Q: What surface does this minibinder cover on its target, the flagellar assembly factor FliW from Syntrophus aciditrophicus?

Target: MKISTTRFGMIEISESDIILMRRGILGFEESKKYALLYQDVKNPFLWFQSLDDGATAFVVIDPFLLQPYYQPELNDDTLEKLEIDNPEDVALMVIVSIRSNPVLLTANLRAPIVINAAKKKACQVVLEDSRFPIRYDILKNREFLLGGHCYEISATAP

Starting binder: MEKEELFKAFKELAKEKLGIDVDDYEIKYKELGEDFAMAYAIWDEGGFYNLVMLIYDKKNKEYFLYDFGQPIKLQ

Co-folded model of the target and the binder:
Amino acid sequence: MKISTTRFGMIEISESDIILMRRGILGFEESKKYALLYQDVKNPFLWFQSLDDGATAFVVIDPFLLQPYYQPELNDDTLEKLEIDNPEDVALMVIVSIRSNPVLLTANLRAPIVINAAKKKACQVVLEDSRFPIRYDILKNREFLLGGHCYEISATAP
Amino acid sequence: MEKEELFKAFKELAKEKLGIDVDDYEIKYKELGEDFAMAYAIWDEGGFYNLVMLIYDKKNKEYFLYDFGQPIKLQ
């Protein structure tokens, strides 16, 4: 499948890599088909690109990189919609937002995108538990700040 | 670390590792608590914000480079 995208130009996506949204992203419910786009295995940010609308894409991150104990409860309706047979097939992504002046980089830990990696089906789920922040400040997470591509200066002889 | 030294490292690492000339954009600085400093650039391209940032760990004297990225391999 080939699609013209606003950010990445023409991209080609294998049919096996197409993710079908069973419950769409809030405000973007018309976009049903998505692909996860990678840059580098060490880059924690991914792009969740709509294949129905080339102008629609979201920056996402694995919430476990921000909170290793992130364990949202998924209700039975979500498990049925996604046809989840094996917990090991579940992947979670959260949408990242950035604002300038002042800089604020946040992740929505209350509304994960839940993906059945085996079946390529996904839902955005709004969690009932208010302890999950909507605007988690990524730049206050020490483990995140240390998890990027590490480059030493002057302390390591080449 | 001096702000000027951080900006120099940011320009060099972003160009070398990401192929991005951050001098094309306004480079900004932010302290992240006592232990970290950040140099960053934010710009709008095609209706999307882009981010490149270099985080310096003052205690361990290490740099960490992040960006929203361009896909190298598409799936």
């Amino acid at each position: 499948m080939k699609i013209s995208t606003t950010r990445f130009g023409m991209i080609e996506i294998s049919e096996s890599d197409i993710i079908l949204m069973r419950r769409g992203i809030l405000g973007f419910e018309e976009s049903k088909k998505y692909a996860l786009l990678y840059q580098d295995v060490k880059n924690p940010f991914l792009w969740f690109q709509s294949l129905d609308d080339g102008a629609t894409a979201f920056v996402v991150i694995d919430p476990f990189l921000l909170q290793p104990y992130y364990q949202p409860e998924l209700n039975d309706d979500t498990l049925e919609k996604l046809e989840i047979d094996n917990p090991e097939d579940v992947a979670l992504m959260v949408i990242v937002s950035i604002r300038s002046n002042p800089v604020l980089l946040t992740a929505n830990l209350r509304a994960p995108i839940v993906i059945n990696a085996a079946k390529k089906k996904a839902c955005q789920v709004v969690l009932e538990d208010s302890r999950f922040p909507i605007r988690y400040d990524i730049l206050k997470n020490r483990e995140f700040l240390l998890g990027g591509h590490c480059y030493e200066i002057s302390a390591t002889a080449p | 670390m001096e702000k000027e030294e951080l900006f120099k490292a940011f320009k060099e690492l972003a160009k070398e590792k990401l192929g991005i000339d951050v001098d094309d954009y306004e480079i900004k600085y932010k302290e992240l608590g006592e232990d970290f400093a950040m140099a960053y650039a934010i710009w709008d391209e095609g209706g999307f914000y882009n981010l490149v940032m270099l985080i310096y760990d003052k205690k361990n004297k290490e740099y960490f480079l992040y960006d929203f990225g361009q896909p190298i391999k598409l799936q």

A: Its four strands cover a largely hydrophobic surface, including target F45, V59, I98 and L105 and a target helix carrying L145 and L146. Target R7 and R142 offer charged partners. The structures and effects described here are all model-based predictions, untested by experiment.

Q: I'm worried L74F in the binder might wreck binding. Should I be?

A: Somewhat: predicted binding probably worsens, so the starting design stays. Loop residue L74 only grazes target E12, whereas phenylalanine rests against target F58 and S97. The pose shifts, however, and binder F36 loses target R142, which may offset the gain.

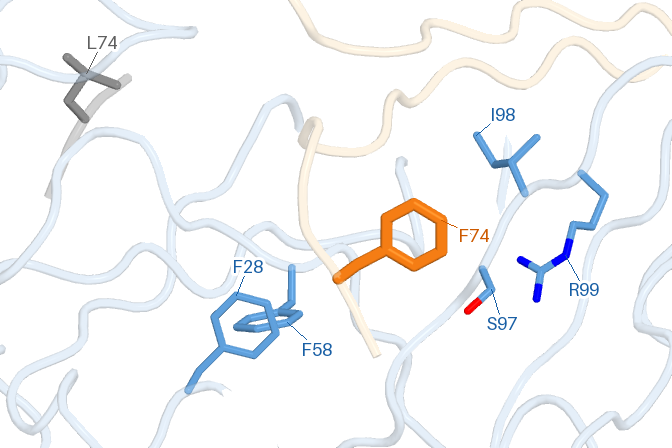
L74F near target F58 and S97, with the old binder laid onto the new pose, the old side chain gray, the new one orange and target residues blue. These views use one predicted model apiece and draw its polar contacts as dashes; only those that persist from model to model count as bonds in the text.

Q: How would binding shift if the binder took on K17Y/F36W/Q75H?

A: It would likely weaken, by this prediction, so none is kept. In the first helix, Y17 retains target Y151 and adds I153. On strand 2, W36 meets the same target residues as the smaller phenylalanine, and position 75 makes no lasting contact either way. The binder moves and its M38 loses target L139, but no single substitution can be blamed.

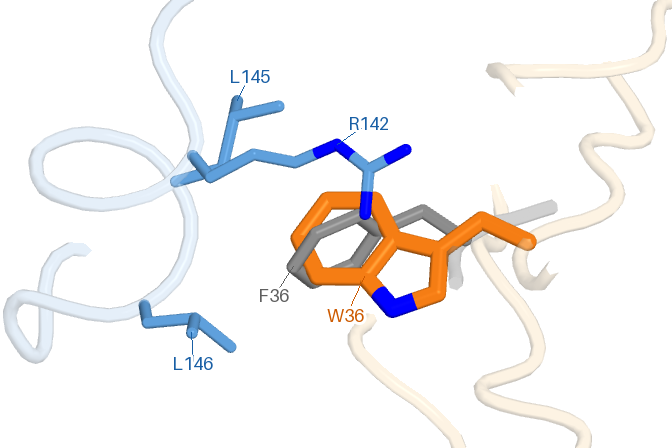
F36W beside target R142, L145 and L146.

Q: What happens to binding in the I42L/V52I/L74F variant?

A: Predicted binding likely stays put, and the starting design remains. On strand 2, leucine touches target I98 and S100 just as its isomer did. Neither I52 nor, this time, F74 holds a steady target contact.

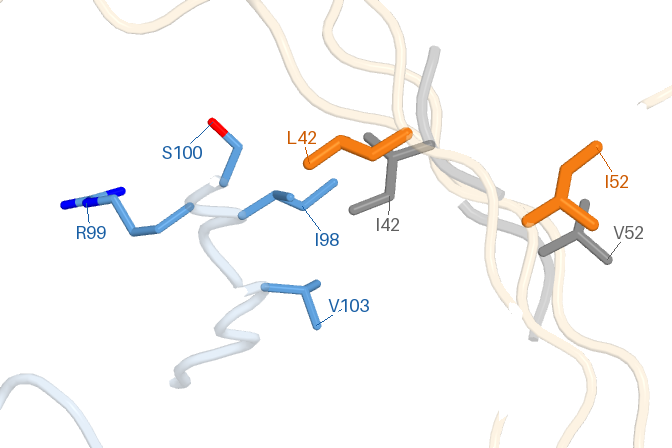
I42L and V52I, with target I98, S100 and V103.

Q: Say whether Y49L hurts or helps binding.

A: It helps greatly in the prediction, making this the best design so far. Both side chains lie against target I98 from strand 3, but the pose changes: binder D67 forms a salt bridge with target R7, and binder P71 reaches target F28. The smaller leucine may let the sheet settle more favourably.

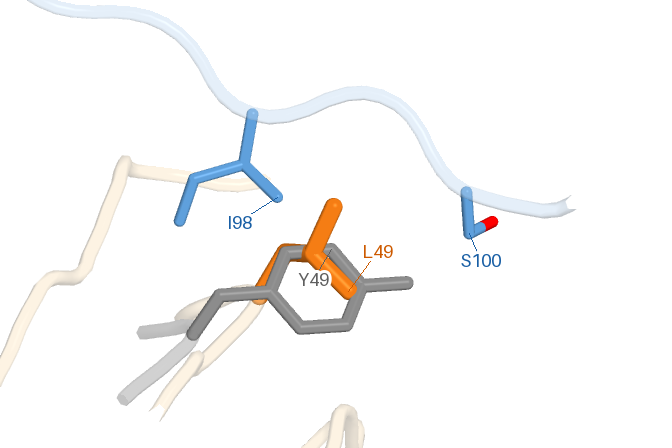
Y49L beside target I98 and S100.

Q: Does adding Q70R favour binding or disfavour it?

A: It strongly disfavours predicted binding and is dropped. In the Y49L design, Q70 on strand 4 lies against target S97 and I98 and hydrogen-bonds to the latter's backbone. Arginine meets target F8 instead, the pose shifts, and binder F48 loses several partners. Glutamine's neutral amide may help anchor the strand.

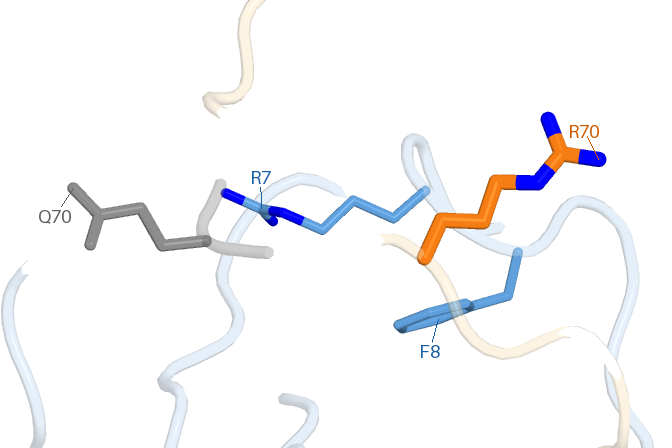
Q70R near target R7 and F8, with the old binder laid onto the new pose.

Q: Should I worry that F68L might wreck binding?

A: No, it is predicted to enhance it, and it joins Y49L. On strand 4, F68 touches target F45, V59, V96, I98 and L105. Leucine gives up target V96 and I98, while binder M53 gains target L105. This hydrophobic patch may accommodate a branched side chain more comfortably than a ring.

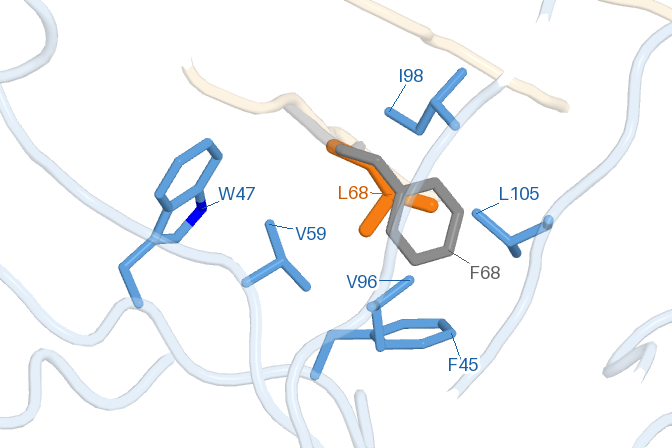
F68L among target F45, V59, V96, I98 and L105.

Q: How would binding shift with L49E/F64Y/L68F?

A: It is expected to weaken sharply, so all three are discarded. E49 hardly reaches target I98, which leucine covers. On strand 4, Y64 adds a hydrogen bond to the backbone of target L146, and F68 regains its wider contacts. A charge beside a hydrophobic residue and the returning ring are both plausible costs, though not separable here.

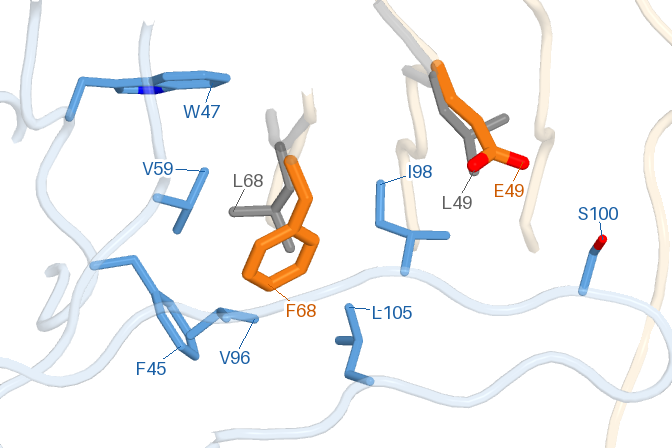
L68F and L49E, with target F45, V59, I98 and S100.

Q: What happens to binding in the K28Y/L32I/Q70W variant?

A: It goes down in the model, and nothing carries forward. On strand 1, Y28 loses lysine's hydrogen bond to target N101, while I32 still touches target L145. W70 trades glutamine's contacts for a bond from its own backbone to target Q39, and the pose moves. Either lost hydrogen bond could matter.

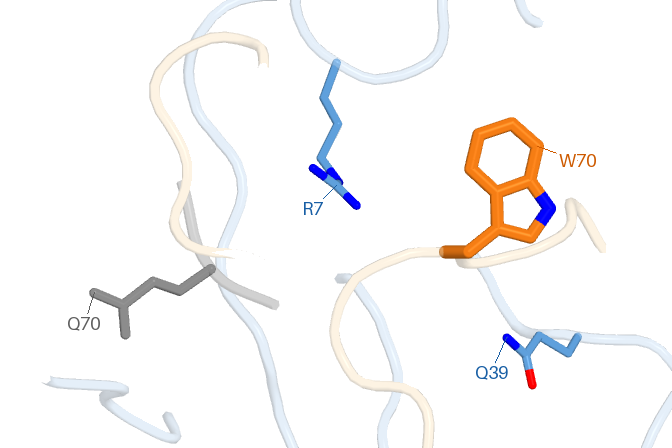
Q70W near target R7 and Q39, with the old binder laid onto the new pose.

Q: Does D35E/Y40F/M53Q hurt or help?

A: It hurts predicted binding badly and is rejected. Beforehand, loop residue D35 pairs with target R142, Y40 on strand 2 touches target V103, and M53 on strand 3 meets target L105 and L139. The variant cannot be placed reliably, so its contacts are unknown. A polar glutamine facing those leucines is one possible cause.

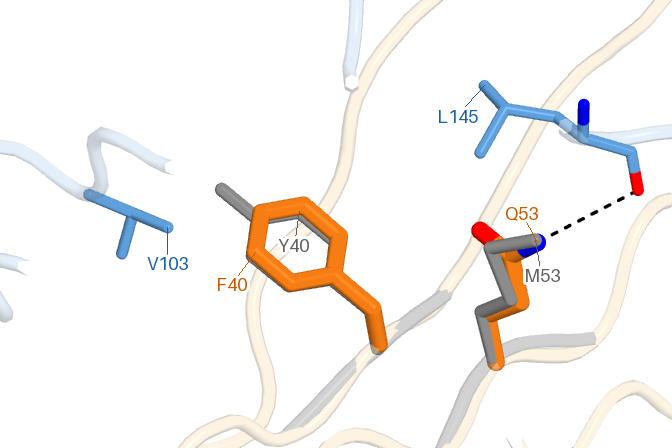
M53Q and Y40F, with target V103 and L145 and the old binder laid onto the new pose.

Q: Does K3E/W43F/D67E favour binding or disfavour it?

A: It slightly favours modelled binding, and all three join Y49L/F68L. Positions 3 and 43 have no stable target contact before or after. On strand 4, the longer E67 preserves the salt bridge to target R7, and elsewhere binder M53 picks up target F144. The contacts don't reveal which substitution helps.

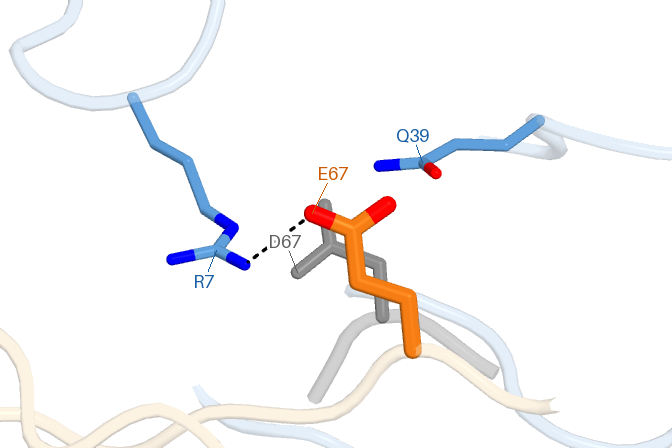
D67E beside target R7 and Q39.

Q: I'm worried F64Y/G69A/L74F might wreck binding. Should I be?

A: Yes, binding is predicted to worsen, so the variant is set aside. Y64 adds a hydrogen bond to the backbone of target L146, A69 presses on target W47 where glycine only brushes it, and F74 extends from target F28 to F58 and I95. Binder M53 loses target F144, but otherwise the richer contacts leave the decline unexplained.

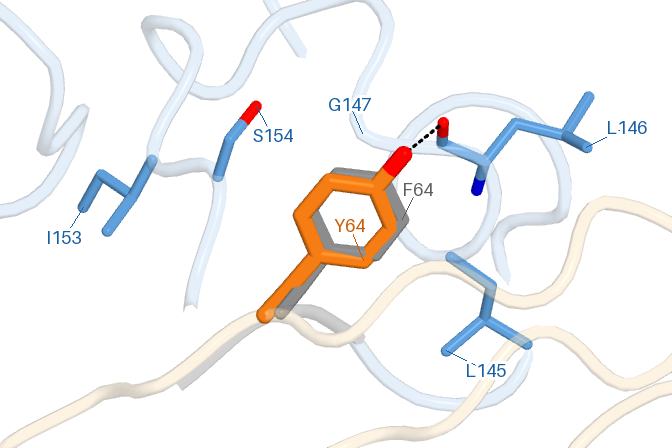
F64Y beside target L146 and G147.

Q: How would binding shift if the binder took on L68I?

A: It would probably not shift, according to the model, so L68 stays. Isoleucine keeps target F45 and L105 and adds V59 and I98. Either branched hydrophobic side chain seems to suit this patch.

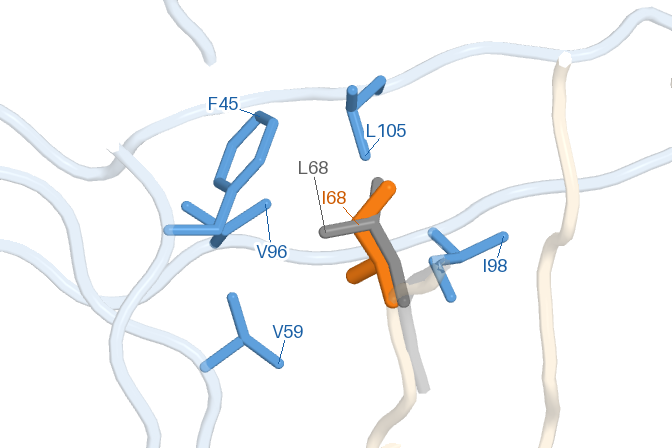
L68I among target F45, V59, I98 and L105.

Q: What happens to binding in the A41V/G46D/D57H variant?

A: It is predicted to stay about level, and none is adopted. Position 41 remains off the interface. D46 in a loop and H57 on strand 3 turn glancing contacts with target T6 and L146, respectively, into closer packing, without evident benefit.

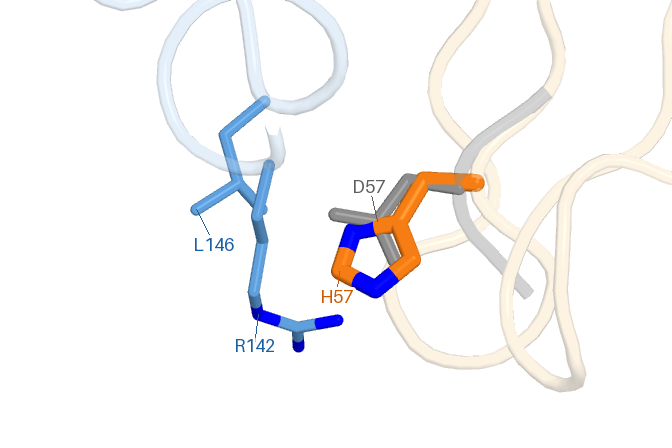
D57H beside target R142 and L146.

Q: Say whether E62Q hurts or helps binding.

A: Neither, in the prediction, so E62 remains. This strand 4 glutamate has no steady partner, while neutral glutamine hydrogen-bonds to target E152. That bond may do little more than replace bonds to water.

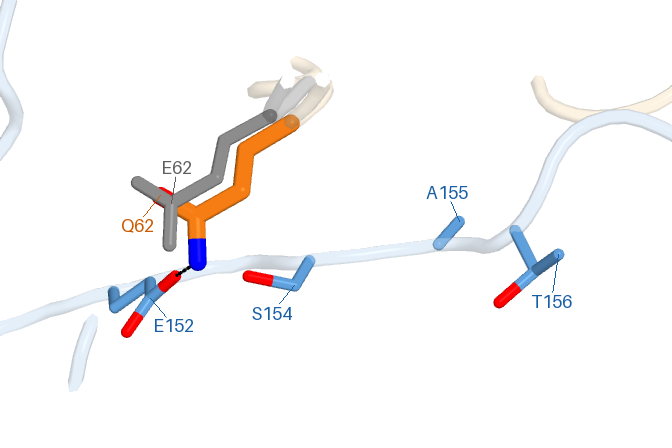
E62Q near target E152, S154 and A155.

Q: Does K28G/F48L/L68F favour binding or disfavour it?

A: It heavily disfavours computed binding and is not kept. G28 cannot make lysine's bond to target N101. On strand 3, F48 spans target T6, R7, W47 and A57, of which leucine retains only R7. F68 adds target V59 and I98, while binder L49 and M53 lose packing. Any of the three could contribute.

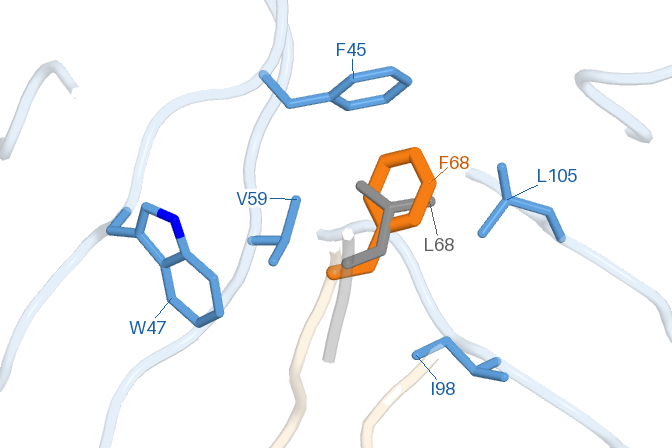
L68F among target F45, V59, I98 and L105.

Q: Which design comes out best overall?

A: The one carrying K3E/W43F/Y49L/D67E/F68L, which is predicted to bind far better than the start, with a confidently modelled interface.

Final binder: MEEEELFKAFKELAKEKLGIDVDDYEIKYKELGEDFAMAYAIFDEGGFLNLVMLIYDKKNKEYFLYELGQPIKLQ

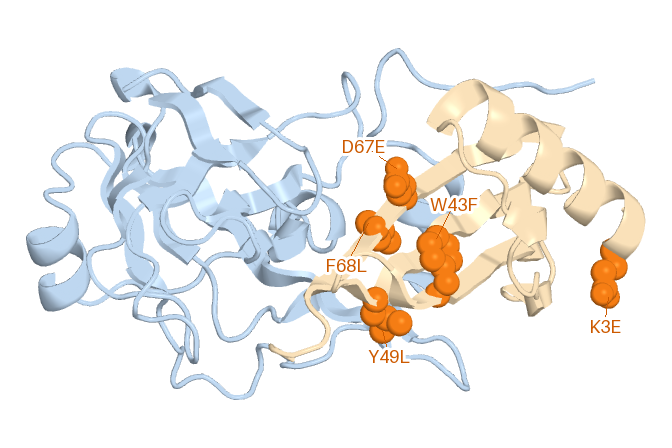
The final complex, with the target pale blue, the binder pale orange and side chains that differ from the start as orange spheres.

Q: What does this target want from a binder?

A: The predictions favour medium-sized aliphatic side chains over rings at two binder positions: leucine at 49, against target I98, and leucine or isoleucine at 68, against target F45 and L105. They also favour glutamine over arginine at 70, bonding to the backbone of target I98. Single substitutions support all three preferences.

Less directly, they favour keeping the binder's aromatic F48, hydrophobic M53 and hydrogen-bond donor K28, plus acidic residues at 35 and 67 facing target R142 and R7. Variants with a charge at 49, a polar residue at 53 or tryptophan at 70 fare poorly, though each carries other changes too. Avoid enlarging side chains merely to add contacts: no variant with Y64 or F74 improves predicted binding, whereas the clearest gains come from smaller side chains.